Q: How does a binder grip a site where greasy and aromatic side chains lie among arginines and glutamates? It has to cover nonpolar surface without leaving charges stranded.

A: That is the problem posed by this PDC sensor domain-containing protein from an unclassified Pseudomonas. The binder is a nanobody, numbered sequentially rather than by an antibody scheme. All structures and outcomes here are computed, and none is measured.

Q: The target sequence is: GMPSQAEQHLRQFLHRDARIELIYLVDAQGIQVSENLFAADLADQTRESAKGRNWAARPWFQKARDSGRCHITPVYRSAATDAFCFTLSVPVLDERGQTRYVIGVDVRLSALLDQTTDWREALQVPLSRAGRA

The starting nanobody is: EVQLQESGGGLVQAGGSLRLSCAASGRLISDNVMGWFRQAPGKEREFVAEIRITGGSTYYADSVKGRFTISRDNAKNTVYLQMNSLKPEDTAVYYCAAENIYSPLASYWGQGTQVTVSS

Modelled complex:
């Protein structure tokens, strides 16, 4: 589908960073356009497809979309690992500074101490003047 | 641990109404969102409605806006889905779910209750 190249890019990023449990891509309207991309140690879990789910009412989406800045949720218990995690919401902006996508990233609690990471730069989703892949 | 139990499903004629209930046993916390999903035969499970435990904010799928109302009884940890003006395309198994508002994953699911709308 439309975001398949973005999904491949995010899978590669997920593979390289053990702090991440789950990545998902959401459009500007709050509709999830990728599957949930689970870390390799979680890969054999069967889960319902989340593609098409509407997240417009959720604070993690709204805050990133509206501010154009990364947002970090409070800590909560992960449904995937039953351990503590948080969600990082990373807006992907167009040339005019408007949010085109929000990347959701569920991160293990230990990564909360890494406040120097520029997640927008680290996640580099291929949105381009050449179009999407 | 939280367990969810749906009730109130059944057979109803088009244009009719049903009220579904979902009772939660165990402790829901202020960050929880409770909601309803449905799955028709051969289709993927789809979002219907949700209600935030704190503040009571609601959100609805476009297909049910104006016809369905989600509400909750704080004292009983129970969420309701009032379904009015039912259509045959509303026929599905309806599932109650509890999620953390920060998570893309439901933490708990009910076993589902069948709703059948005859034309």
């Amino acid at each position: 589908g439309m975001p398949s190249q973005a999904e491949q890019h995010l899978r590669q990023f997920l593979h390289r960073d053990a702090r991440i449990e789950l990545i998902y891509l959401v459009d500007a309207q709050g509709i999830q356009v990728s599957e949930n991309l689970f870390a390799a140690d979680l890969a054999d879990q069967t889960r319902e497809s989340a593609k098409g789910r509407n997240w417009a009412a959720r604070p993690w989406f709204q805050k990133a979309r509206d501010s154009g800045r990364c947002h970090i949720t409070p800590v909560y218990r992960s449904a995937a690992t039953d351990a503590f995690c948080f969600t990082l919401s990373v807006p992907v902006l167009d040339e005019r500074g408007q949010t085109r996508y929000v990347i959701g990233v569920d991160v293990r609690l230990s990564a909360l101490l890494d406040q120097t990471t520029d997640w927008r730069e680290a996640l580099q989703v291929p949105l381009s003047r050449a179009g999407r892949a | 641990e939280v367990q969810l139990q749906e009730s109130g499903g059944g057979l109803v004629q088009a244009g009719g109404s049903l009220r579904l209930s979902c009772a939660a046993s165990g402790r829901l916390i202020s960050d929880n969102v409770m909601g309803w999903f449905r799955q028709a035969p051969g289709k993927e499970r789809e979002f219907v409605a949700e209600i935030r435990i704190t503040g009571g904010s609601t959100y609805y799928a476009d297909s049910v806006k104006g016809r369905f109302t989600i509400s909750r009884d704080n004292a009983k940890n129970t969420v309701y889905l009032q379904m009015n003006s039912l259509k045959p395309e509303d026929t599905a198994v309806y599932y109650c779910a509890a999620e953390n508002i920060y998570s893309p994953l439901a933490s708990y699911w009910g076993q589902g209750t069948q709703v059948t709308v005859s034309s």

Each variant is compared with the reference, the best design so far. What does V33L/Y102R do to the starting design?

A: In CDR1, V33 grazes target R58. In CDR3, Y102 packs against target T73, P74 and Y76, with backbone hydrogen bonds to Y76 and T87. The pair is predicted to destabilize the complex severely, and no reliable pose emerges. Arginine may be a poor substitute for a ring on this uncharged patch, though V33L could contribute.

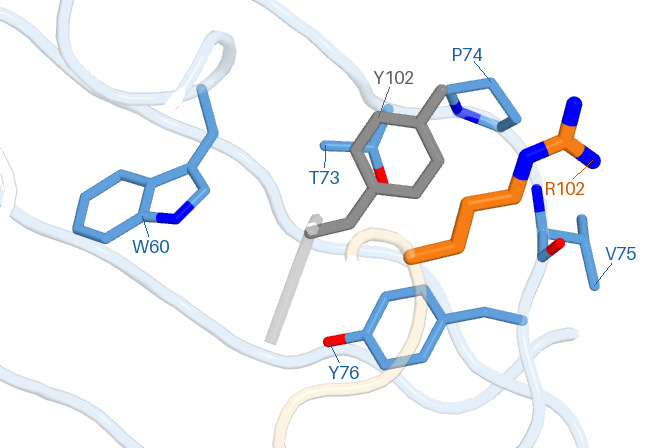
Y102R is laid onto the reference pose near target T73, P74 and Y76, with the old side chain gray, the new one orange and target residues blue. Dashes in these pictures mark polar contacts in a single prediction; the text follows the consensus of the predictions, so the two can differ.

Q: What about M34V/Y59V?

A: M34 in CDR1 has no lasting target contact, while Y59 in CDR2 rests on target N54 and A57. Predicted affinity is higher, so this becomes the reference. V59 keeps only N54, but binder F37 gains packing on target E48, binder R45 a backbone hydrogen bond with target S49, and binder Y102 contact with target P59. The nanobody may settle differently, but neither edit can be credited alone.

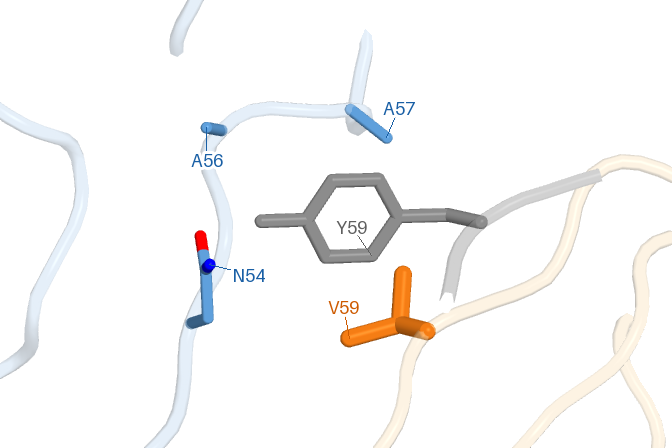
Y59V is shown with target N54, A56 and A57.

Q: And V59T/E99Q/N100F/S103K?

A: V59 touches target N54. In CDR3, E99 forms salt bridges with target R53 and R58 but lies near target E48. N100 and S103 pack on target Y76, and S103 has a backbone hydrogen bond to R58. This variant is far less likely to bind, by the model, and has no dependable pose. Lysine near R58 and added bulk beside Y76 are plausible causes.

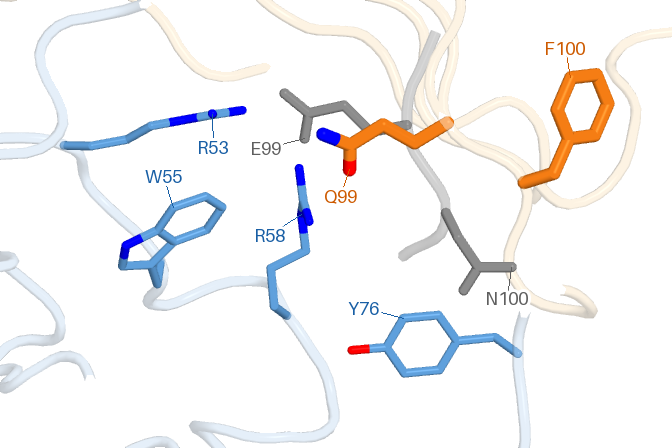
E99Q and N100F are placed on the reference pose beside target R53, R58 and Y76.

Q: What happens with I101G?

A: I101 in CDR3 packs on target P59. The edit is predicted to be harmful. Glycine only brushes target R58 and W60. Although new contacts appear elsewhere, binder Y102 loses P59, and the backbone hydrogen bonds from binder R45 and S103 disappear. Isoleucine probably both covers the proline and steadies the loop.

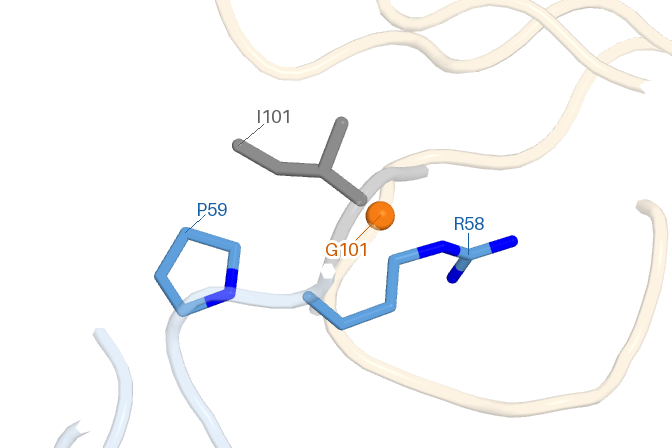
I101G appears with target R58 and P59.

Q: How does V59A/Y102F/L105F/S107M fare?

A: V59 meets target N54, and Y102 lies on target P59, T73, P74 and Y76. Further along CDR3, L105 packs on target L22, F38, A79 and A80, and S107 skims A79. The set is predicted to be strongly deleterious, with no trustworthy pose. Phenylalanine may crowd the space at 105, or the tyrosine hydroxyl may matter, but these cannot be separated.

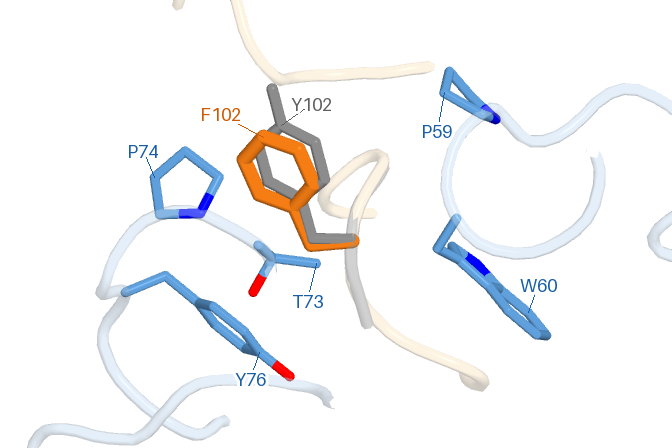
Y102F is drawn with target P59, T73, P74 and Y76.

Q: What of E99D/N100L/Y102D/P104S?

A: E99 pairs with the two target arginines, while N100 and Y102 share target Y76. P104 in CDR3 sits against target L22, Y24, W55 and D106. Predicted affinity is much lower, and the placement is uncertain. Small polar residues at 102 and 104 would likely leave nonpolar surface poorly covered.

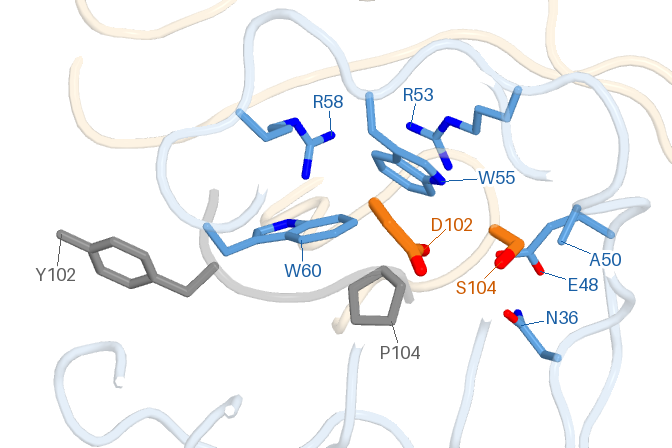
Y102D and P104S are overlaid on the reference pose, with target R53, W55, R58 and W60.

Q: Y102I/P104V puts nonpolar residues at both positions. What follows?

A: Y102 spans the patch around target P74, and P104 the one around target Y24. The model finds binding far less likely and settles on no pose. Greasiness alone seems insufficient, perhaps because branched isoleucine cannot reproduce the flat face of tyrosine, though the valine is not tested separately.

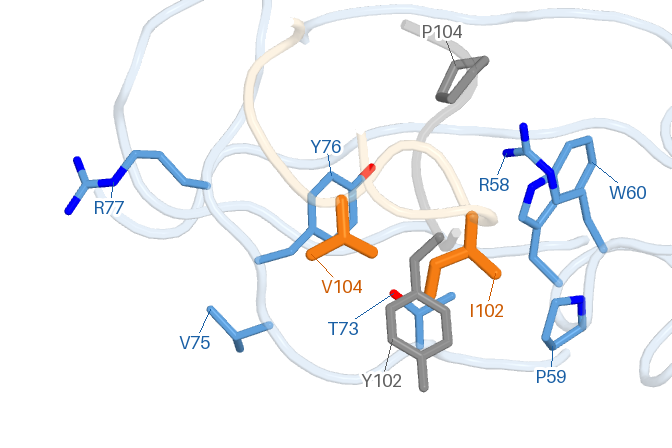
P104V and Y102I are set on the reference pose near target P59, W60, T73 and Y76.

Q: And E50T/L105Y?

A: E50 in CDR2 forms salt bridges with target R53 and R58, and L105 fits between target L22, F38, A79 and A80. Together the edits are predicted to be very harmful, leaving no credible pose. Threonine cannot balance the arginines and tyrosine may be too large, so either could be responsible.

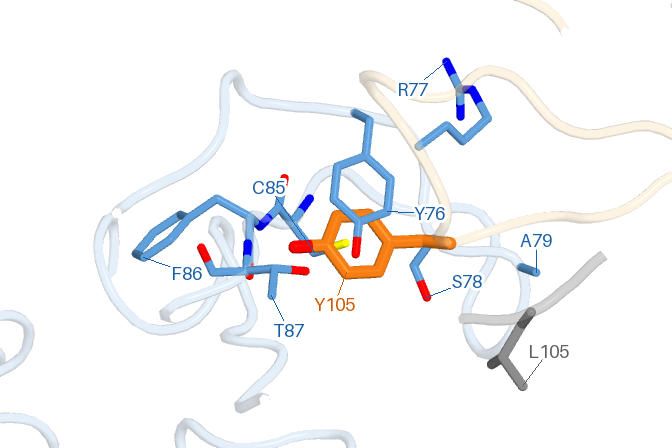
L105Y is superimposed on the reference pose by target Y76, S78, A79 and T87.

Q: What does Y102V/S107D do?

A: Y102 reaches from target P59 to Y76, whereas S107 hardly meets target A79. A large drop in affinity is predicted, without a well-defined pose. Valine is probably too short to cover the same surface, and the added charge may also cost something.

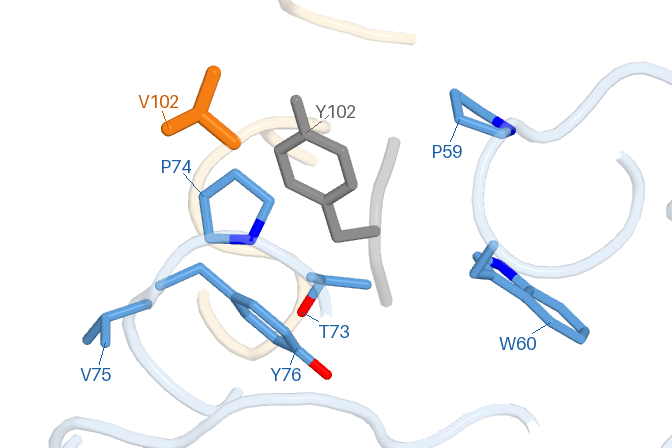
Y102V is laid over the reference pose with target P59, T73, P74 and Y76.

Q: How about S103D/L105G?

A: S103 lies against target Y76 and hydrogen bonds to target R58, while L105 contacts the cluster around target F38. The pair is predicted to destabilize the complex greatly, and no pose is convincing. Glycine gives up the leucine's packing, and aspartate may be costly to bury.

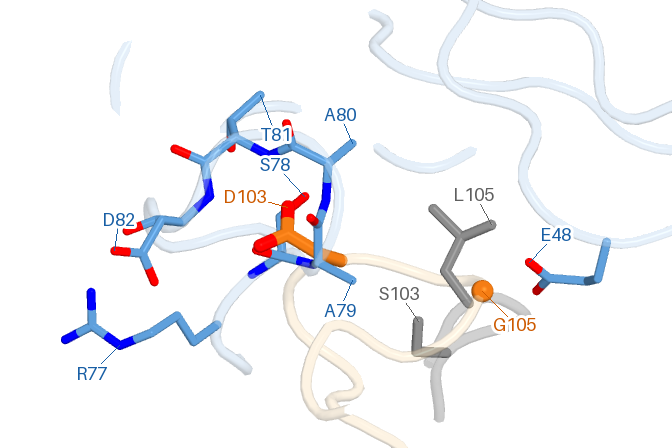
L105G and S103D are mapped onto the reference pose near target E48, S78, A79 and A80.

Q: What is predicted for E50R/E99W/Y102R/S107R?

A: Both glutamates pair with target R53 and R58, Y102 covers target P74 and its neighbors, and S107 grazes target A79. The combination is predicted to be highly deleterious, with the pose unresolved. Removing both acids and adding three arginines probably repels the target's own arginines.

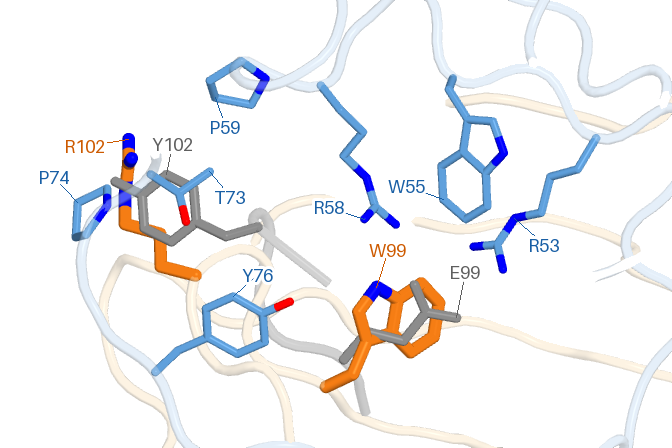
Y102R and E99W are shown on the reference pose with target R53, R58, P74 and Y76.

Q: And P104I?

A: The proline touches target L22, Y24, W55 and D106. This edit is predicted to stabilize the complex, and it is carried forward. Isoleucine keeps the first three contacts and trades D106 for target W60. Its larger hydrocarbon side chain probably fills this aromatic pocket better.

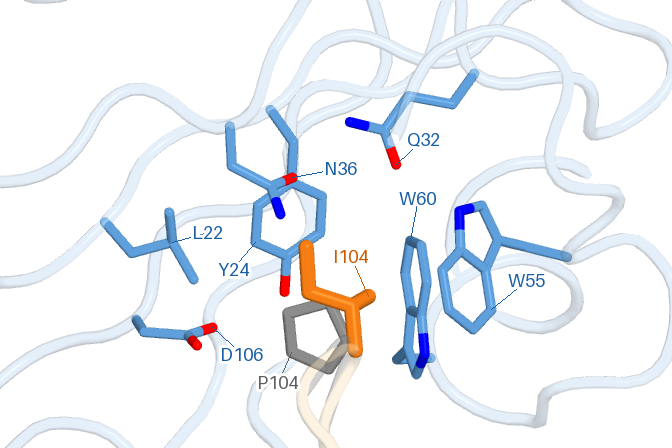
P104I is shown among target L22, Y24, W55, W60 and D106.

Q: What about I104L/S107G?

A: I104 packs on target L22, Y24, W55 and W60, and S107 is at the edge of target A79. Predicted affinity is far lower. Leucine loses W55, reaches target T87, G104, V105 and D106, and has a backbone hydrogen bond to Y24. G107 still brushes A79, while binder E44 comes near the like-charged target E35. Different branching may shift the fit despite the added contacts, or glycine may loosen the loop.

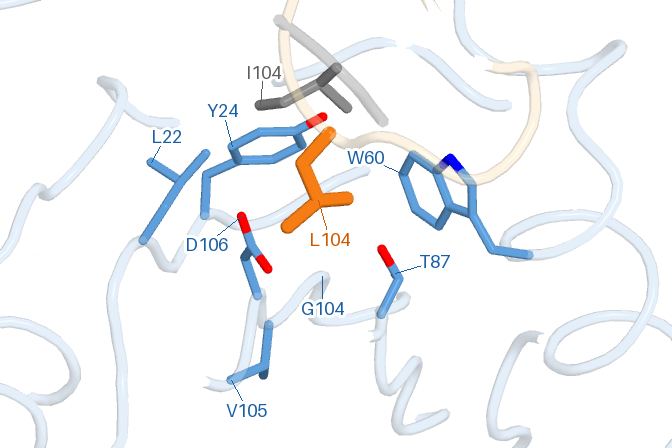
I104L is drawn with target L22, Y24, W60, T87 and D106.

Q: How does I53L/E99Q/A106P/S107L compare?

A: Binder I53 in CDR2 makes no regular contact, and E99 has its salt bridges to target R53 and R58. Binder A106 and S107 only skim target A79. The set is predicted to be beneficial and becomes the reference. L107 packs on target R77 and A79, P106 grazes target E48 and A79, and L53 stays out of contact. Q99 merely brushes R58, so its former salt bridges appear dispensable here, with binder E50 still pairing with both arginines. New packing and a stiffer loop may explain the gain, but no edit is isolated.

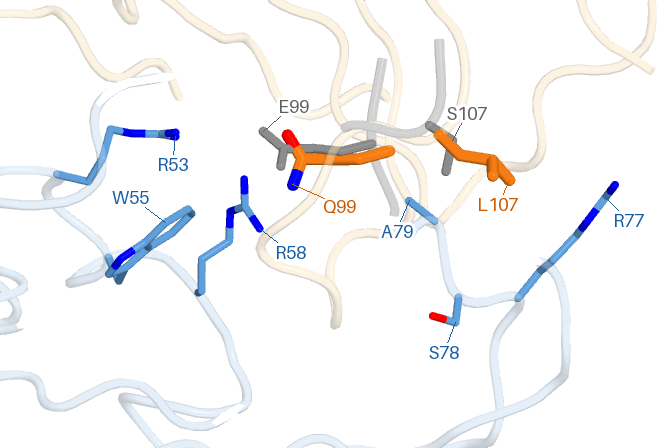
S107L and E99Q appear with target R53, R58, R77 and A79.

Q: What comes of V33A/L105W/P106Y/L107V?

A: V33 grazes target R58, and P106 grazes target E48 and A79. L105 packs on target L22, F38 and A79, and L107 on target R77 and A79. By the model, this variant is much less likely to bind, and its pose is unreliable. Tryptophan may overfill the space at 105, as suspected for the other rings there, although the remaining edits could matter.

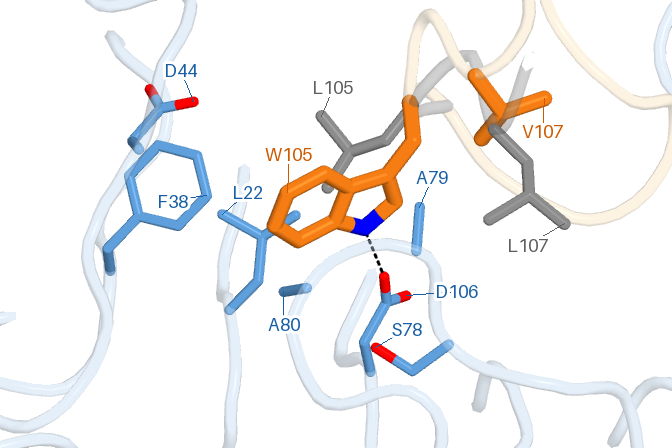
L105W and L107V are shown with target L22, F38, A79 and A80.

Q: And V33I/V59Y/I104V/L107S?

A: V33 lightly touches target R58, and V59 target N54 and A57. I104 occupies the aromatic pocket, and L107 lies on target R77 and A79. The edits are predicted to be deleterious. I33 now packs on R58 and Y59 on A57, but V104 loses target L22, S107 barely reaches its partners, and binder I101 loses a backbone hydrogen bond to R58. Thinner CDR3 packing probably outweighs the gains.

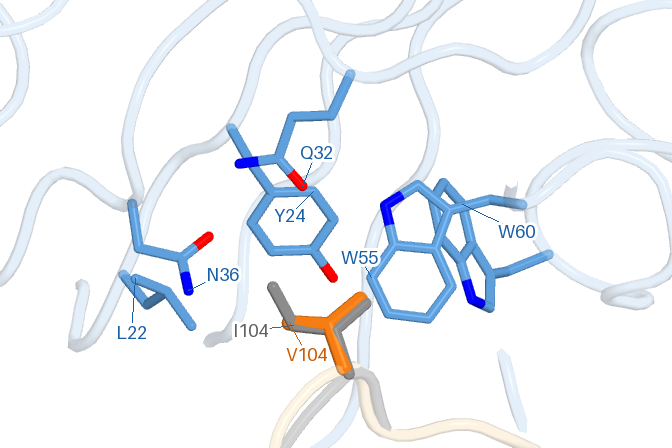
I104V is drawn with target L22, Y24, W55 and W60.

Q: What does L107F do?

A: The leucine rests on target R77 and A79. The edit is predicted to be neutral, so the reference stays. Phenylalanine keeps both contacts and adds target S78, suggesting room for a ring but little reward for it.

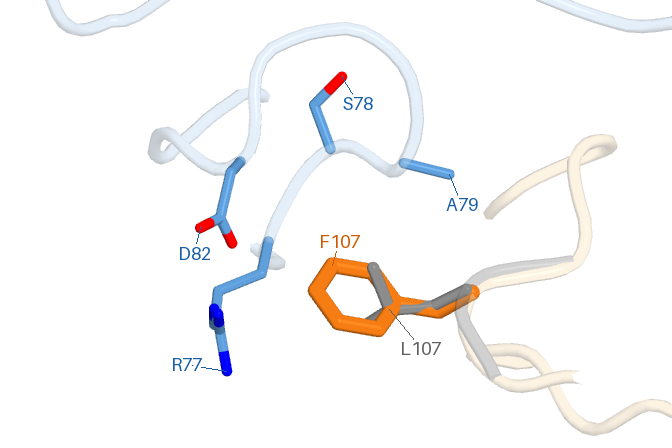
L107F is shown beside target R77, S78 and A79.

Q: Which design is best overall?

A: It carries M34V/I53L/Y59V/E99Q/P104I/A106P/S107L. Its interface is modelled with confidence, and its predicted affinity is far higher than that of the starting design.

Its sequence is: EVQLQESGGGLVQAGGSLRLSCAASGRLISDNVVGWFRQAPGKEREFVAEIRLTGGSTVYADSVKGRFTISRDNAKNTVYLQMNSLKPEDTAVYYCAAQNIYSILPLYWGQGTQVTVSS

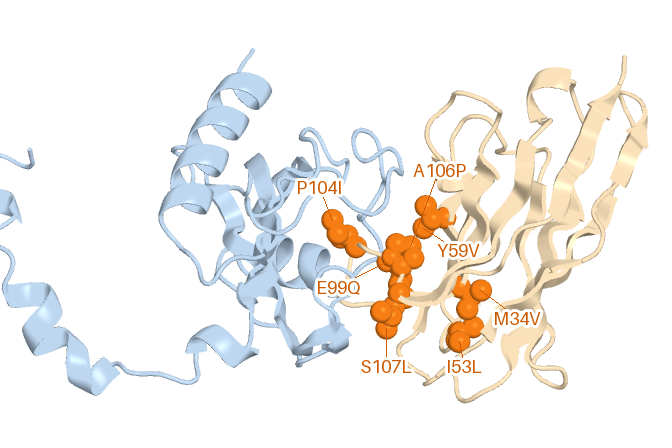
The final complex has the target in pale blue, the binder in pale orange and the side chains that differ from the start as orange spheres.

Q: So what does this target want from a binder?

A: The predictions favor a closely fitted, largely nonpolar CDR3. The clearest evidence is for isoleucine at 101, against target P59, and at 104, among target L22, Y24, W55 and W60. Leucine and phenylalanine serve about equally at 107, over target R77 and A79.

They also favor keeping Y102 across target P59, T73, P74 and Y76, the small S103 beside target R58 and Y76, L105 against target L22 and F38, and acidic E50 opposite target R53 and R58. These four are only ever changed alongside other residues, so their individual roles are less certain. The binder framework adds contacts from F37, E44, R45 and F47 to target E48, S49 and R53.

The predictions disfavor glycine at 101, and combinations that replace Y102, put a ring or glycine at 105, charge position 103, or bring positive charge toward the target's arginines.